# A minibinder against a Paramecium transmembrane protein

Target sequence (possibly a single domain): MNNPFQNPIGNPNDPNNQLLLMSLAQVDSQNMFFFLMQNPDFVEKQDESLFKKTAIGFVRNTLGIFVLGTVLNLQMKRIPKFLNWPIYVKIPLRIPVFFSPFFLFQQSLTNQLDNLTQMHHKYYTRILRVKKTGDLRYFDPQGILQKQFEQKMKELMK

Starting binder: SISLPEAFPEFVSAFLRYLLALFLIRVRKYEAPDDEEELEELEEEEEEVLAEMYSAYFKIFLKLQ

The two are predicted to dock like this:
């Protein structure tokens, strides 16, 4: 071990590199995020935080759409004389109200999909280059993972 | 009350599956270079998934009636 602060990804003599290359061979476009979840040391901290927030956001937004749509629809029954309105007014009025939570959350869902797509492209491109070259240093092209590893080791030595 | 507890798992499961499908379509659109026919096909597929999401949500509206 020549440098205790060197990230194993950046060390070609690290005995775990062959195991990592073997695990990367099983990674495809569909299971890439599962691989990254299993190997958090290979993910930049900002991207790990973004992924967790986005996954929780999908569940929260889905629940929010369903709950808010139901609540708004039930609250319309409390409008005075609403039950006496003709069907050709009641139904066309209720439909936009029921779908309004979907439109309100649509921009947030689109942003979340964009974030995941960009993150997928970023890491999948790195994985493909590592598979093509066999050089694990392409997994950390900007040295960010190396800096994260160095900071982690400094905290452990305190 | 309306069958919210019975509809909730079915709705959440379907909606999350549609979000995953939208994500995979976006990945394919990002990986497709400037092939306009493939992009049009992916946009049609995306519209179909969105239509299925609206239909699933509309089924909840019908149960609330």
């Amino acid at each position: 071990m020549n440098n205790p602060f060197q990230n194993p990804i950046g060390n070609p003599n690290d005995p775990n590199n062959q195991l990592l290359l073997m695990s990367l061979a099983q990674v495809d476009s569909q299971n890439m995020f599962f691989f990254l979840m299993q190997n958090p040391d290979f993910v930049e901290k900002q991207d790990e935080s973004l992924f967790k927030k986005t996954a929780i956001g999908f569940v929260r937004n889905t629940l929010g759409i369903f709950v808010l749509g139901t609540v708004l629809n039930l609250q319309m029954k409390r409008i005075p004389k609403f039950l006496n309105w003709p069907i050709y007014v009641k139904i066309p009025l209720r439909i936009p109200v029921f779908f309004s939570p979907f439109f309100l959350f649509q921009q947030s869902l689109t942003n979340q999909l964009d974030n995941l797509t960009q993150m997928h492209h970023k890491y999948y491109t790195r994985i493909l280059r590592v598979k093509k070259t066999g050089d694990l240093r392409y997994f950390d092209p900007q040295g960010i993972l190396q800096k994260q590893f160095e900071q982690k080791m400094k905290e452990l030595m305190k | 009350s309306i069958s919210l507890p019975e509809a909730f798992p079915e709705f959440v499961s379907a909606f999350l599956r549609y979000l995953l499908a939208l994500f995979l379509i976006r990945v394919r659109k990002y990986e497709a270079p400037d092939d306009e026919e493939e992009l049009e096909e992916l946009e049609e597929e995306e519209e179909e998934v969105l239509a299925e999401m609206y239909s699933a949500y509309f089924k909840i509206f019908l149960k609330l009636q």

All structures and binding effects here are computational predictions, not measurements.

## V12L, F23W, V27A and L64F

The predicted consequence of V12L, F23W, V27A and L64F is weakened binding. In the starting design, the first baseline, helix 1 sets V12 against target T62, F23 against target F33, L116 and H120, and V27 against target H120. L64, in the tail, meets target T70 and F98. Three swaps add bulk, which may crowd the interface, but the variant has no reliable pose to inspect.

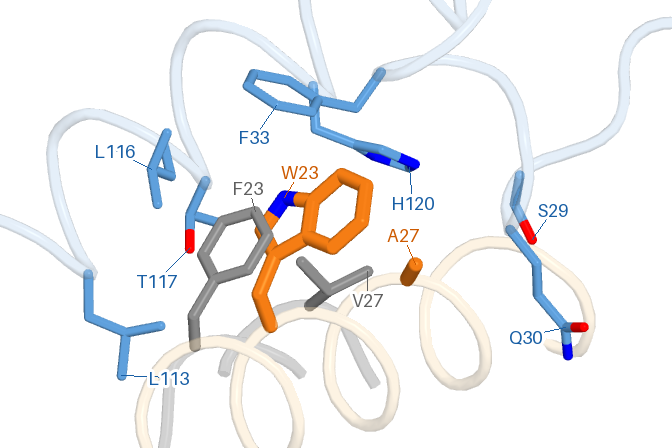
F23W and V27A near target F33, L116 and H120, with old side chains gray, new ones orange and target residues blue. Dashes in these pictures mark polar contacts in a single prediction; only those that persist from model to model count as bonds in the text.

## L16F and R26Y

The L16F/R26Y variant's predicted affinity decreases. Binder L16 only grazes target F58 and T62, while R26 lies along target L113 and forms a salt bridge with D114. Tyrosine cannot supply that charge, a plausible cost, though the variant's placement is uncertain.

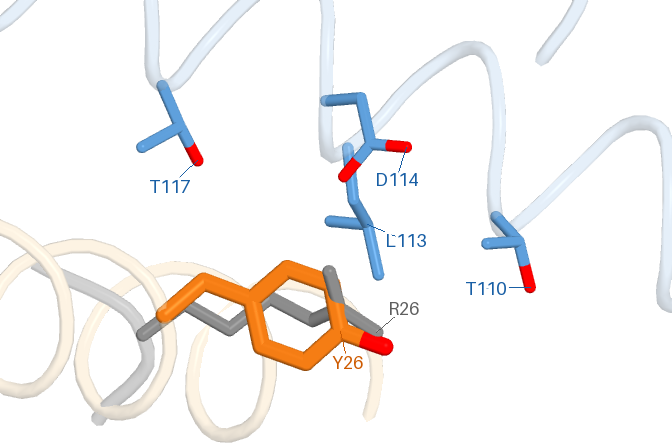
R26Y near target L113 and D114.

## F8W and R26M

When F8W and R26M enter the baseline, modelled binding is weakened. Tryptophan enlarges a helix 1 ring that rests on target L63 and F66. Methionine keeps much of arginine's reach but cannot pair with target D114. No dependable pose emerges, and either swap could be responsible.

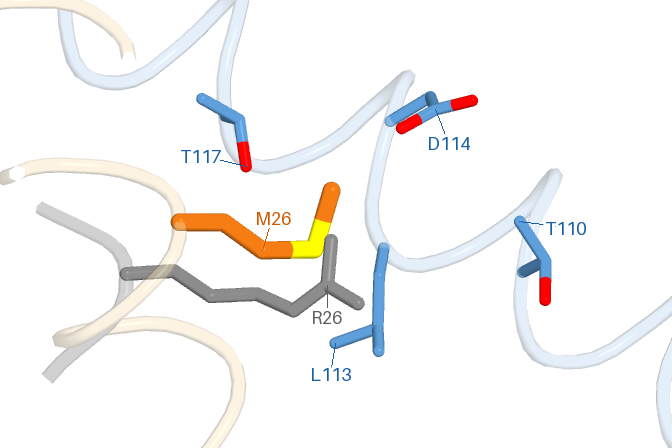
R26M beside target L113 and D114.

## L22N, F23M and F61Y

Introduced into this binder, L22N, F23M and F61Y are a predicted setback. Asparagine puts a polar group where binder L22 meets target L113, and methionine removes the ring facing target F33. On helix 2, F61 gains a hydroxyl where it touches target R94, I95 and F98. Hydrophobic contact may suffer, but the modelled complex is too uncertain to tell.

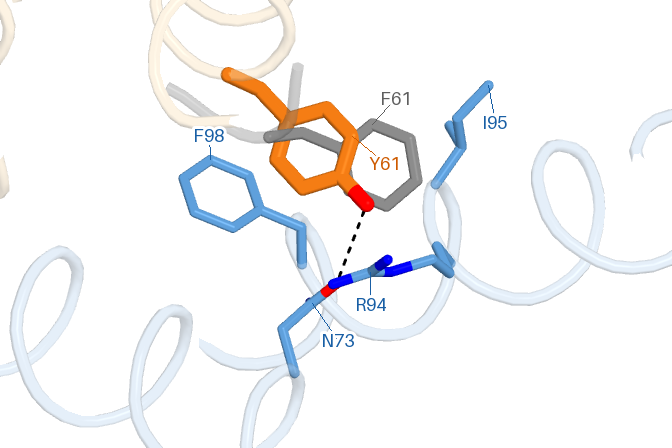
F61Y near target R94, I95 and F98.

## F8V, F23D, Y54D and F61W

Against the baseline, F8V, F23D, Y54D and F61W compute as strongly negative for binding. Three aromatic contacts are replaced, including helix 2's Y54 against target F99 and F102, while binder F61 grows. No credible pose remains. Burying aspartates against hydrophobic surface is probably costly, since they must give up water.

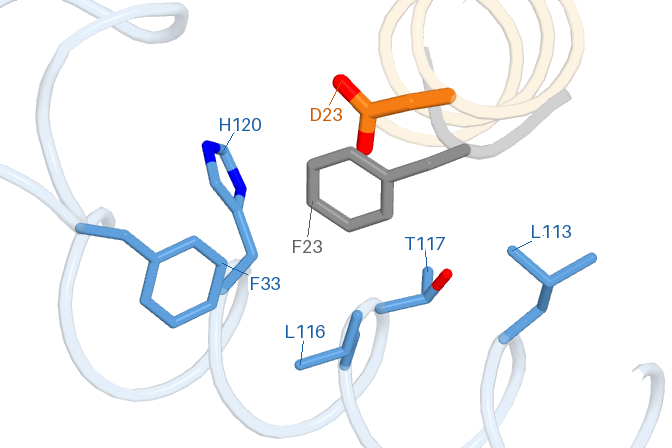
F23D near target F33, L116 and H120, with the variant laid onto the baseline's pose.

## Y57M and F61S

The expected consequence of Y57M and F61S is weaker binding. Binder Y57 hydrogen-bonds to the backbone of target I65 and F98 and also touches F99. The swaps strip helix 2 of those bonds and two rings near target F98, which may explain why the variant finds no settled position.

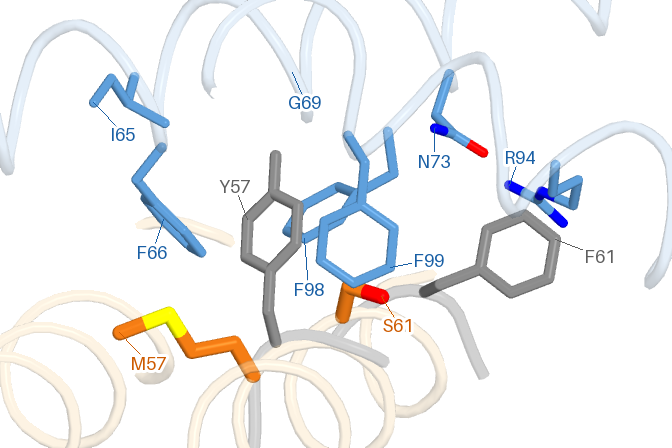
Y57M and F61S near target I65, R94, F98 and F99.

## M53D and I60M

The M53D/I60M variant's computed affinity falls. On helix 2, M53 covers target F102, and I60 meets target F66 and F98. A charge beside a phenylalanine ring seems a poorer match than methionine, but with two swaps and an unreliable pose this remains an inference.

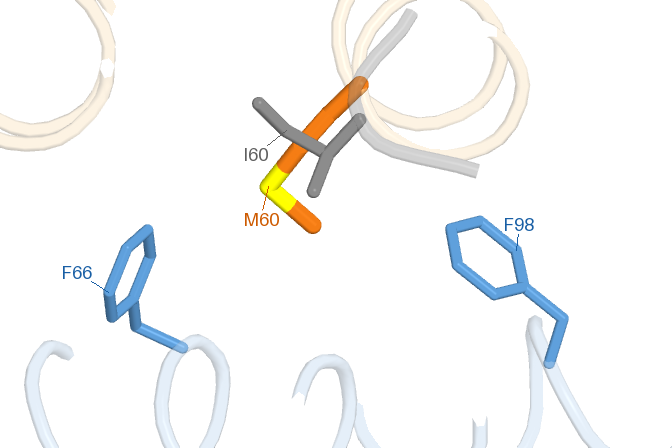
I60M beside target F66 and F98.

## L4S and F61Y

With L4S and F61Y in the baseline, predicted binding is weakened. Serine is too small and polar to cover target F66 as binder L4 does. F61Y again comes with another swap and an uncertain pose, so its own effect is unknown.

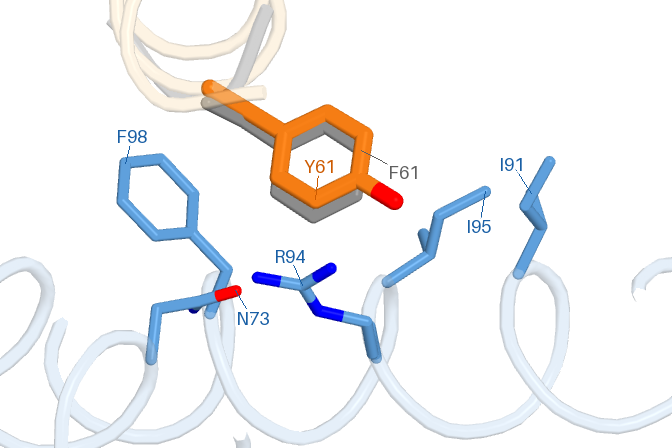
F61Y beside target R94, I95 and F98.

## Y57L and Q65L

In this binder, Y57L and Q65L are predicted to be roughly neutral. Binder L57 gives up tyrosine's backbone hydrogen bonds and touches target F102 instead. The terminal L65 trades a hydrogen bond to target R94 for contact with N73 and K77, including a backbone bond to K77. Gains and losses appear to balance, and the baseline stays.

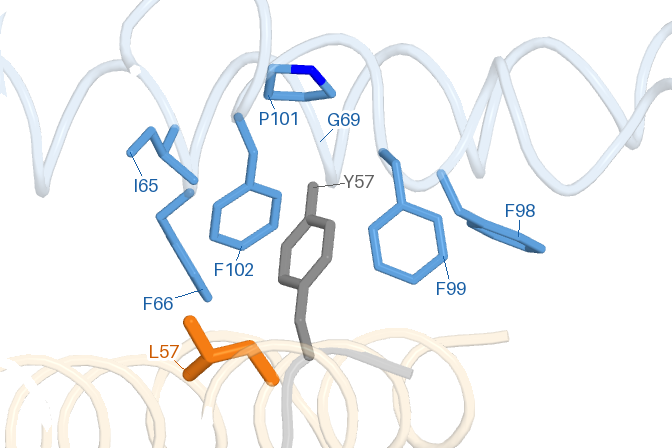
Y57L among target I65, F98, F99 and F102.

## F23H, Y57I, F61W and L64R

Compared with the baseline, F23H, Y57I, F61W and L64R compute as negative for binding. Histidine makes the side chain facing target F33 and L116 more polar, and arginine brings charge toward target T70 and F98. Both helix 2 rings also change. Without a trustworthy pose, no single cause stands out.

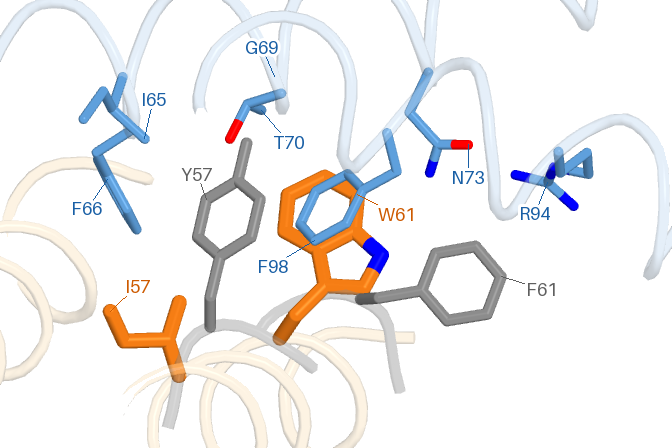
F61W and Y57I near target I65, R94 and F98, with the variant laid onto the baseline's pose.

## L4I, F15H and L50F

The predicted consequence of L4I, F15H and L50F is strengthened binding. Binder I4 keeps target F66 and adds T70. H15 gives up phenylalanine's contacts with target I65, F102 and L109 but hydrogen-bonds to T62. On helix 2, F50 reaches target Q106, where leucine had no lasting contact. Binder Y57 loses its backbone bonds, again suggesting they are dispensable. All three swaps enter the baseline, sharing the credit.

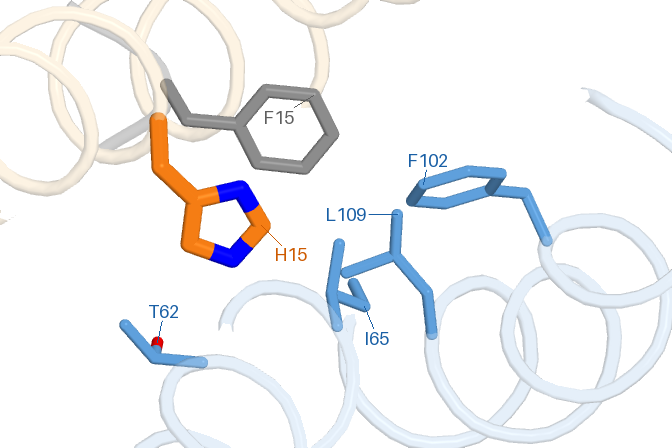
F15H near target T62, I65, F102 and L109.

## F8T, L22I and R26E

The F8T/L22I/R26E variant's predicted affinity drops sharply. Threonine removes the ring against target L63 and F66, and isoleucine reshapes the contact with target L113. Glutamate replaces the salt bridge to target D114 with a like charge. Repulsion is plausible, though no convincing pose is available to show it.

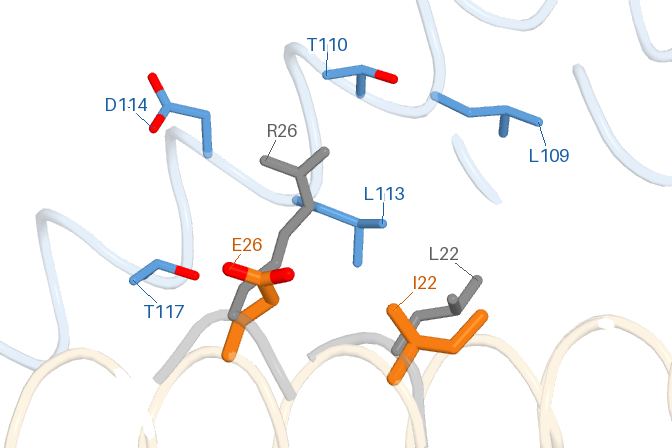
R26E and L22I near target L113, D114 and T117.

## L62A and L64I

When L62A and L64I enter the baseline, modelled binding improves. Binder L62, at the end of helix 2, only brushes target R94, whereas A62 makes a backbone hydrogen bond to target K77. I64 retains leucine's contact with target T70 and its backbone bond to K77. The binder's end may simply seat better. Both swaps are kept.

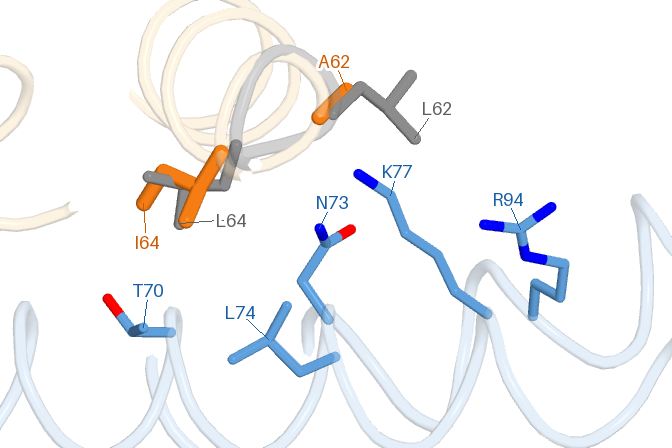
L64I and L62A near target T70, K77 and R94.

## L19M, L20Q, F23L and L24Q

Introduced together, L19M, L20Q, F23L and L24Q are a predicted improvement. On helix 1, M19 moves from target F58 and L109 to Q112 and L113. L23 loses target F33, keeps L116 and H120, and adds T117. Binder Q20 and Q24 replace barely engaged leucines and hydrogen-bond to target S29, with Q20 also touching Q30. Amides seem to suit this polar patch. Binder H15 shifts from target T62 to F58, losing its hydrogen bond. All four swaps join the baseline.

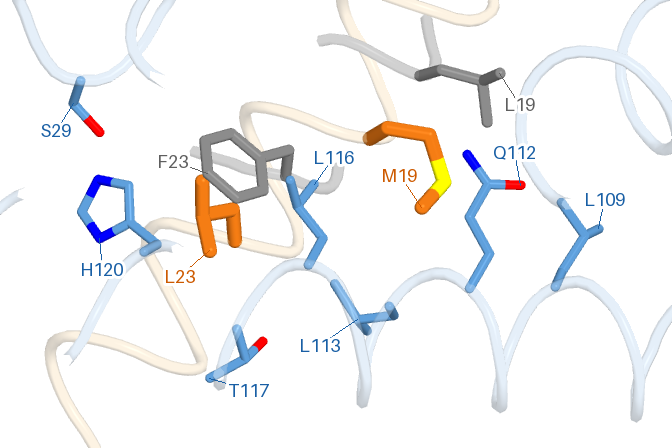
F23L and L19M near target Q112, L113, L116, T117 and H120.

## S13P, Y30R and E38L

Against the baseline, S13P, Y30R and E38L compute as negative for binding. Binder R30 touches target H121 in place of tyrosine's contact with T117. Binder positions 13 and 38 make no lasting target contact before or after. The contacts explain little, though proline may disturb helix 1.

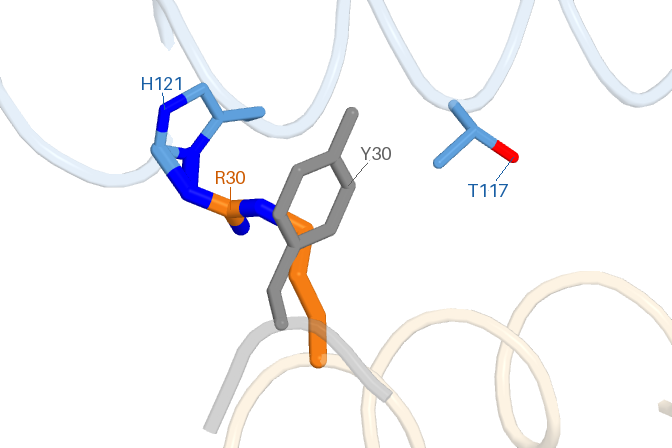
Y30R near target T117 and H121.

## F11Y, V27F, E46I and Y54L

The expected consequence of F11Y, V27F, E46I and Y54L is much weaker binding. Binder Y11 hydrogen-bonds to the backbone of target T62 but loses I65 and F66. Binder L54 loses tyrosine's hydrogen bond to target Q106 and its contact with L109. F27 reaches target F33 and H120, while I46 makes no lasting contact. The binder shifts, pulling its I4 and A7 off target F66, a loss that probably outweighs the new contacts.

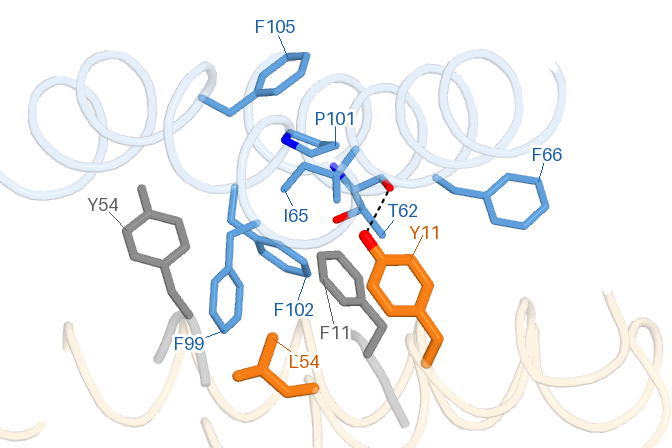
F11Y and Y54L near target T62, I65, F66 and F102.

## L23I and Q65V

The L23I/Q65V variant's predicted affinity decreases. Binder I23 keeps target L116 and H120 but loses T117, as does binder Y30. V65, like glutamine, only skims target L74 and K77. Isoleucine's branching near the backbone may fit less well, although the swap is not isolated.

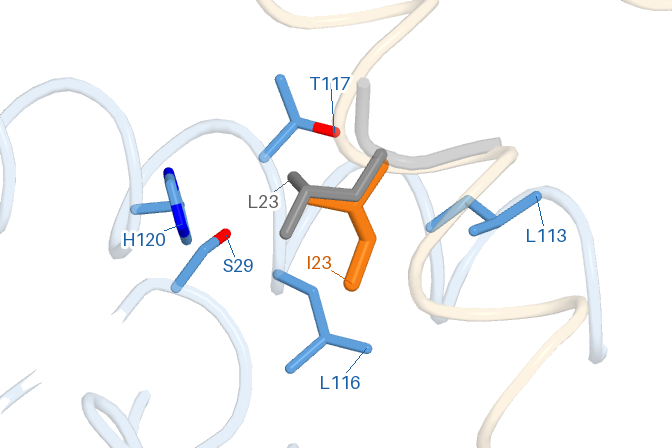
L23I beside target L116, T117 and H120.

## L16V and Y57H

With L16V and Y57H in the baseline, predicted binding is essentially unchanged. The shorter binder V16 holds target F58 but loses F34, and H57 exchanges target I65 for F102. Binder Q20 switches its hydrogen bond from target S29 to the backbone of Q30. These trades seem to cancel, and neither swap is kept.

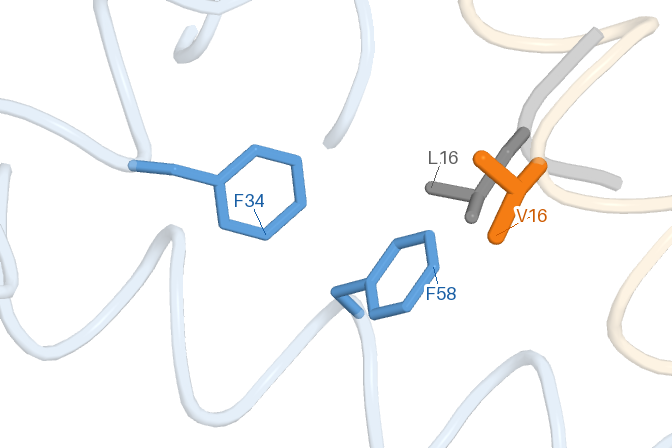
L16V near target F34 and F58.

## L23I, R26V, K63A and I64L

In this binder, L23I, R26V, K63A and I64L are a large predicted setback, leaving no reliable pose. Binder K63 has no lasting target contact, and I64L reverses an earlier swap beside target T70. L23I keeps a pose when paired with Q65V, so suspicion falls more on R26V, which removes the salt bridge to target D114.

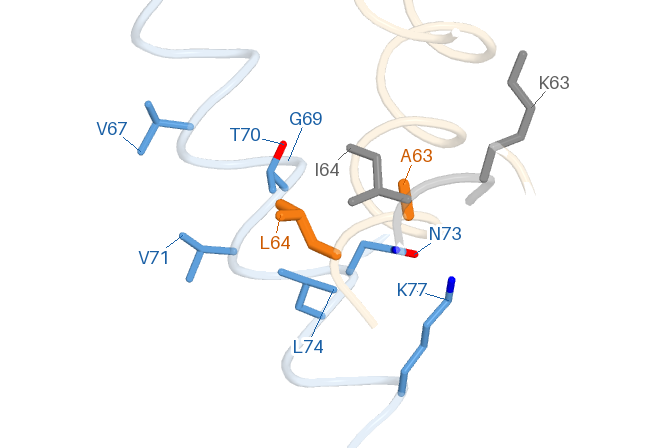
I64L and K63A near target T70, N73 and K77, with the variant laid onto the baseline's pose.

## The best design

The best design carries L4I, F15H, L19M, L20Q, F23L, L24Q, L50F, L62A and L64I. It has a confidently modelled interface and is predicted to bind far better than the start.

Final sequence: SISIPEAFPEFVSAHLRYMQALLQIRVRKYEAPDDEEELEELEEEEEEVFAEMYSAYFKIFAKIQ

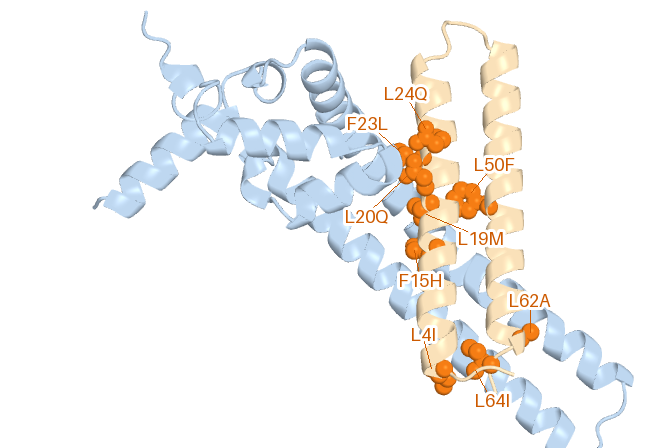
The whole final complex, target pale blue and binder pale orange, with side chains that differ from the start as orange spheres.

## What the target wants

The predictions favor hydrophobic cover of target F66 and its neighbors, supplied by binder I4, A7, F8, F11, F61 and I64. They likewise favor nonpolar side chains at binder 19, 22, 23 and 50 around target L113 and L116.

Favored polar contacts are binder R26 with target D114, Y54 with target Q106, Q20 and Q24 with target S29, and the binder's C-terminal backbone with target N73 and K77. Binder position 57 appears more tolerant, accepting leucine or histidine alongside another swap.

Every variant replacing binder F8, R26 or F61 loses a reliable pose, though always with other swaps present. The predictions therefore favor keeping them, and avoiding acids against hydrophobic surface or target D114, proline within helix 1, and swaps that pull that helix off target F66.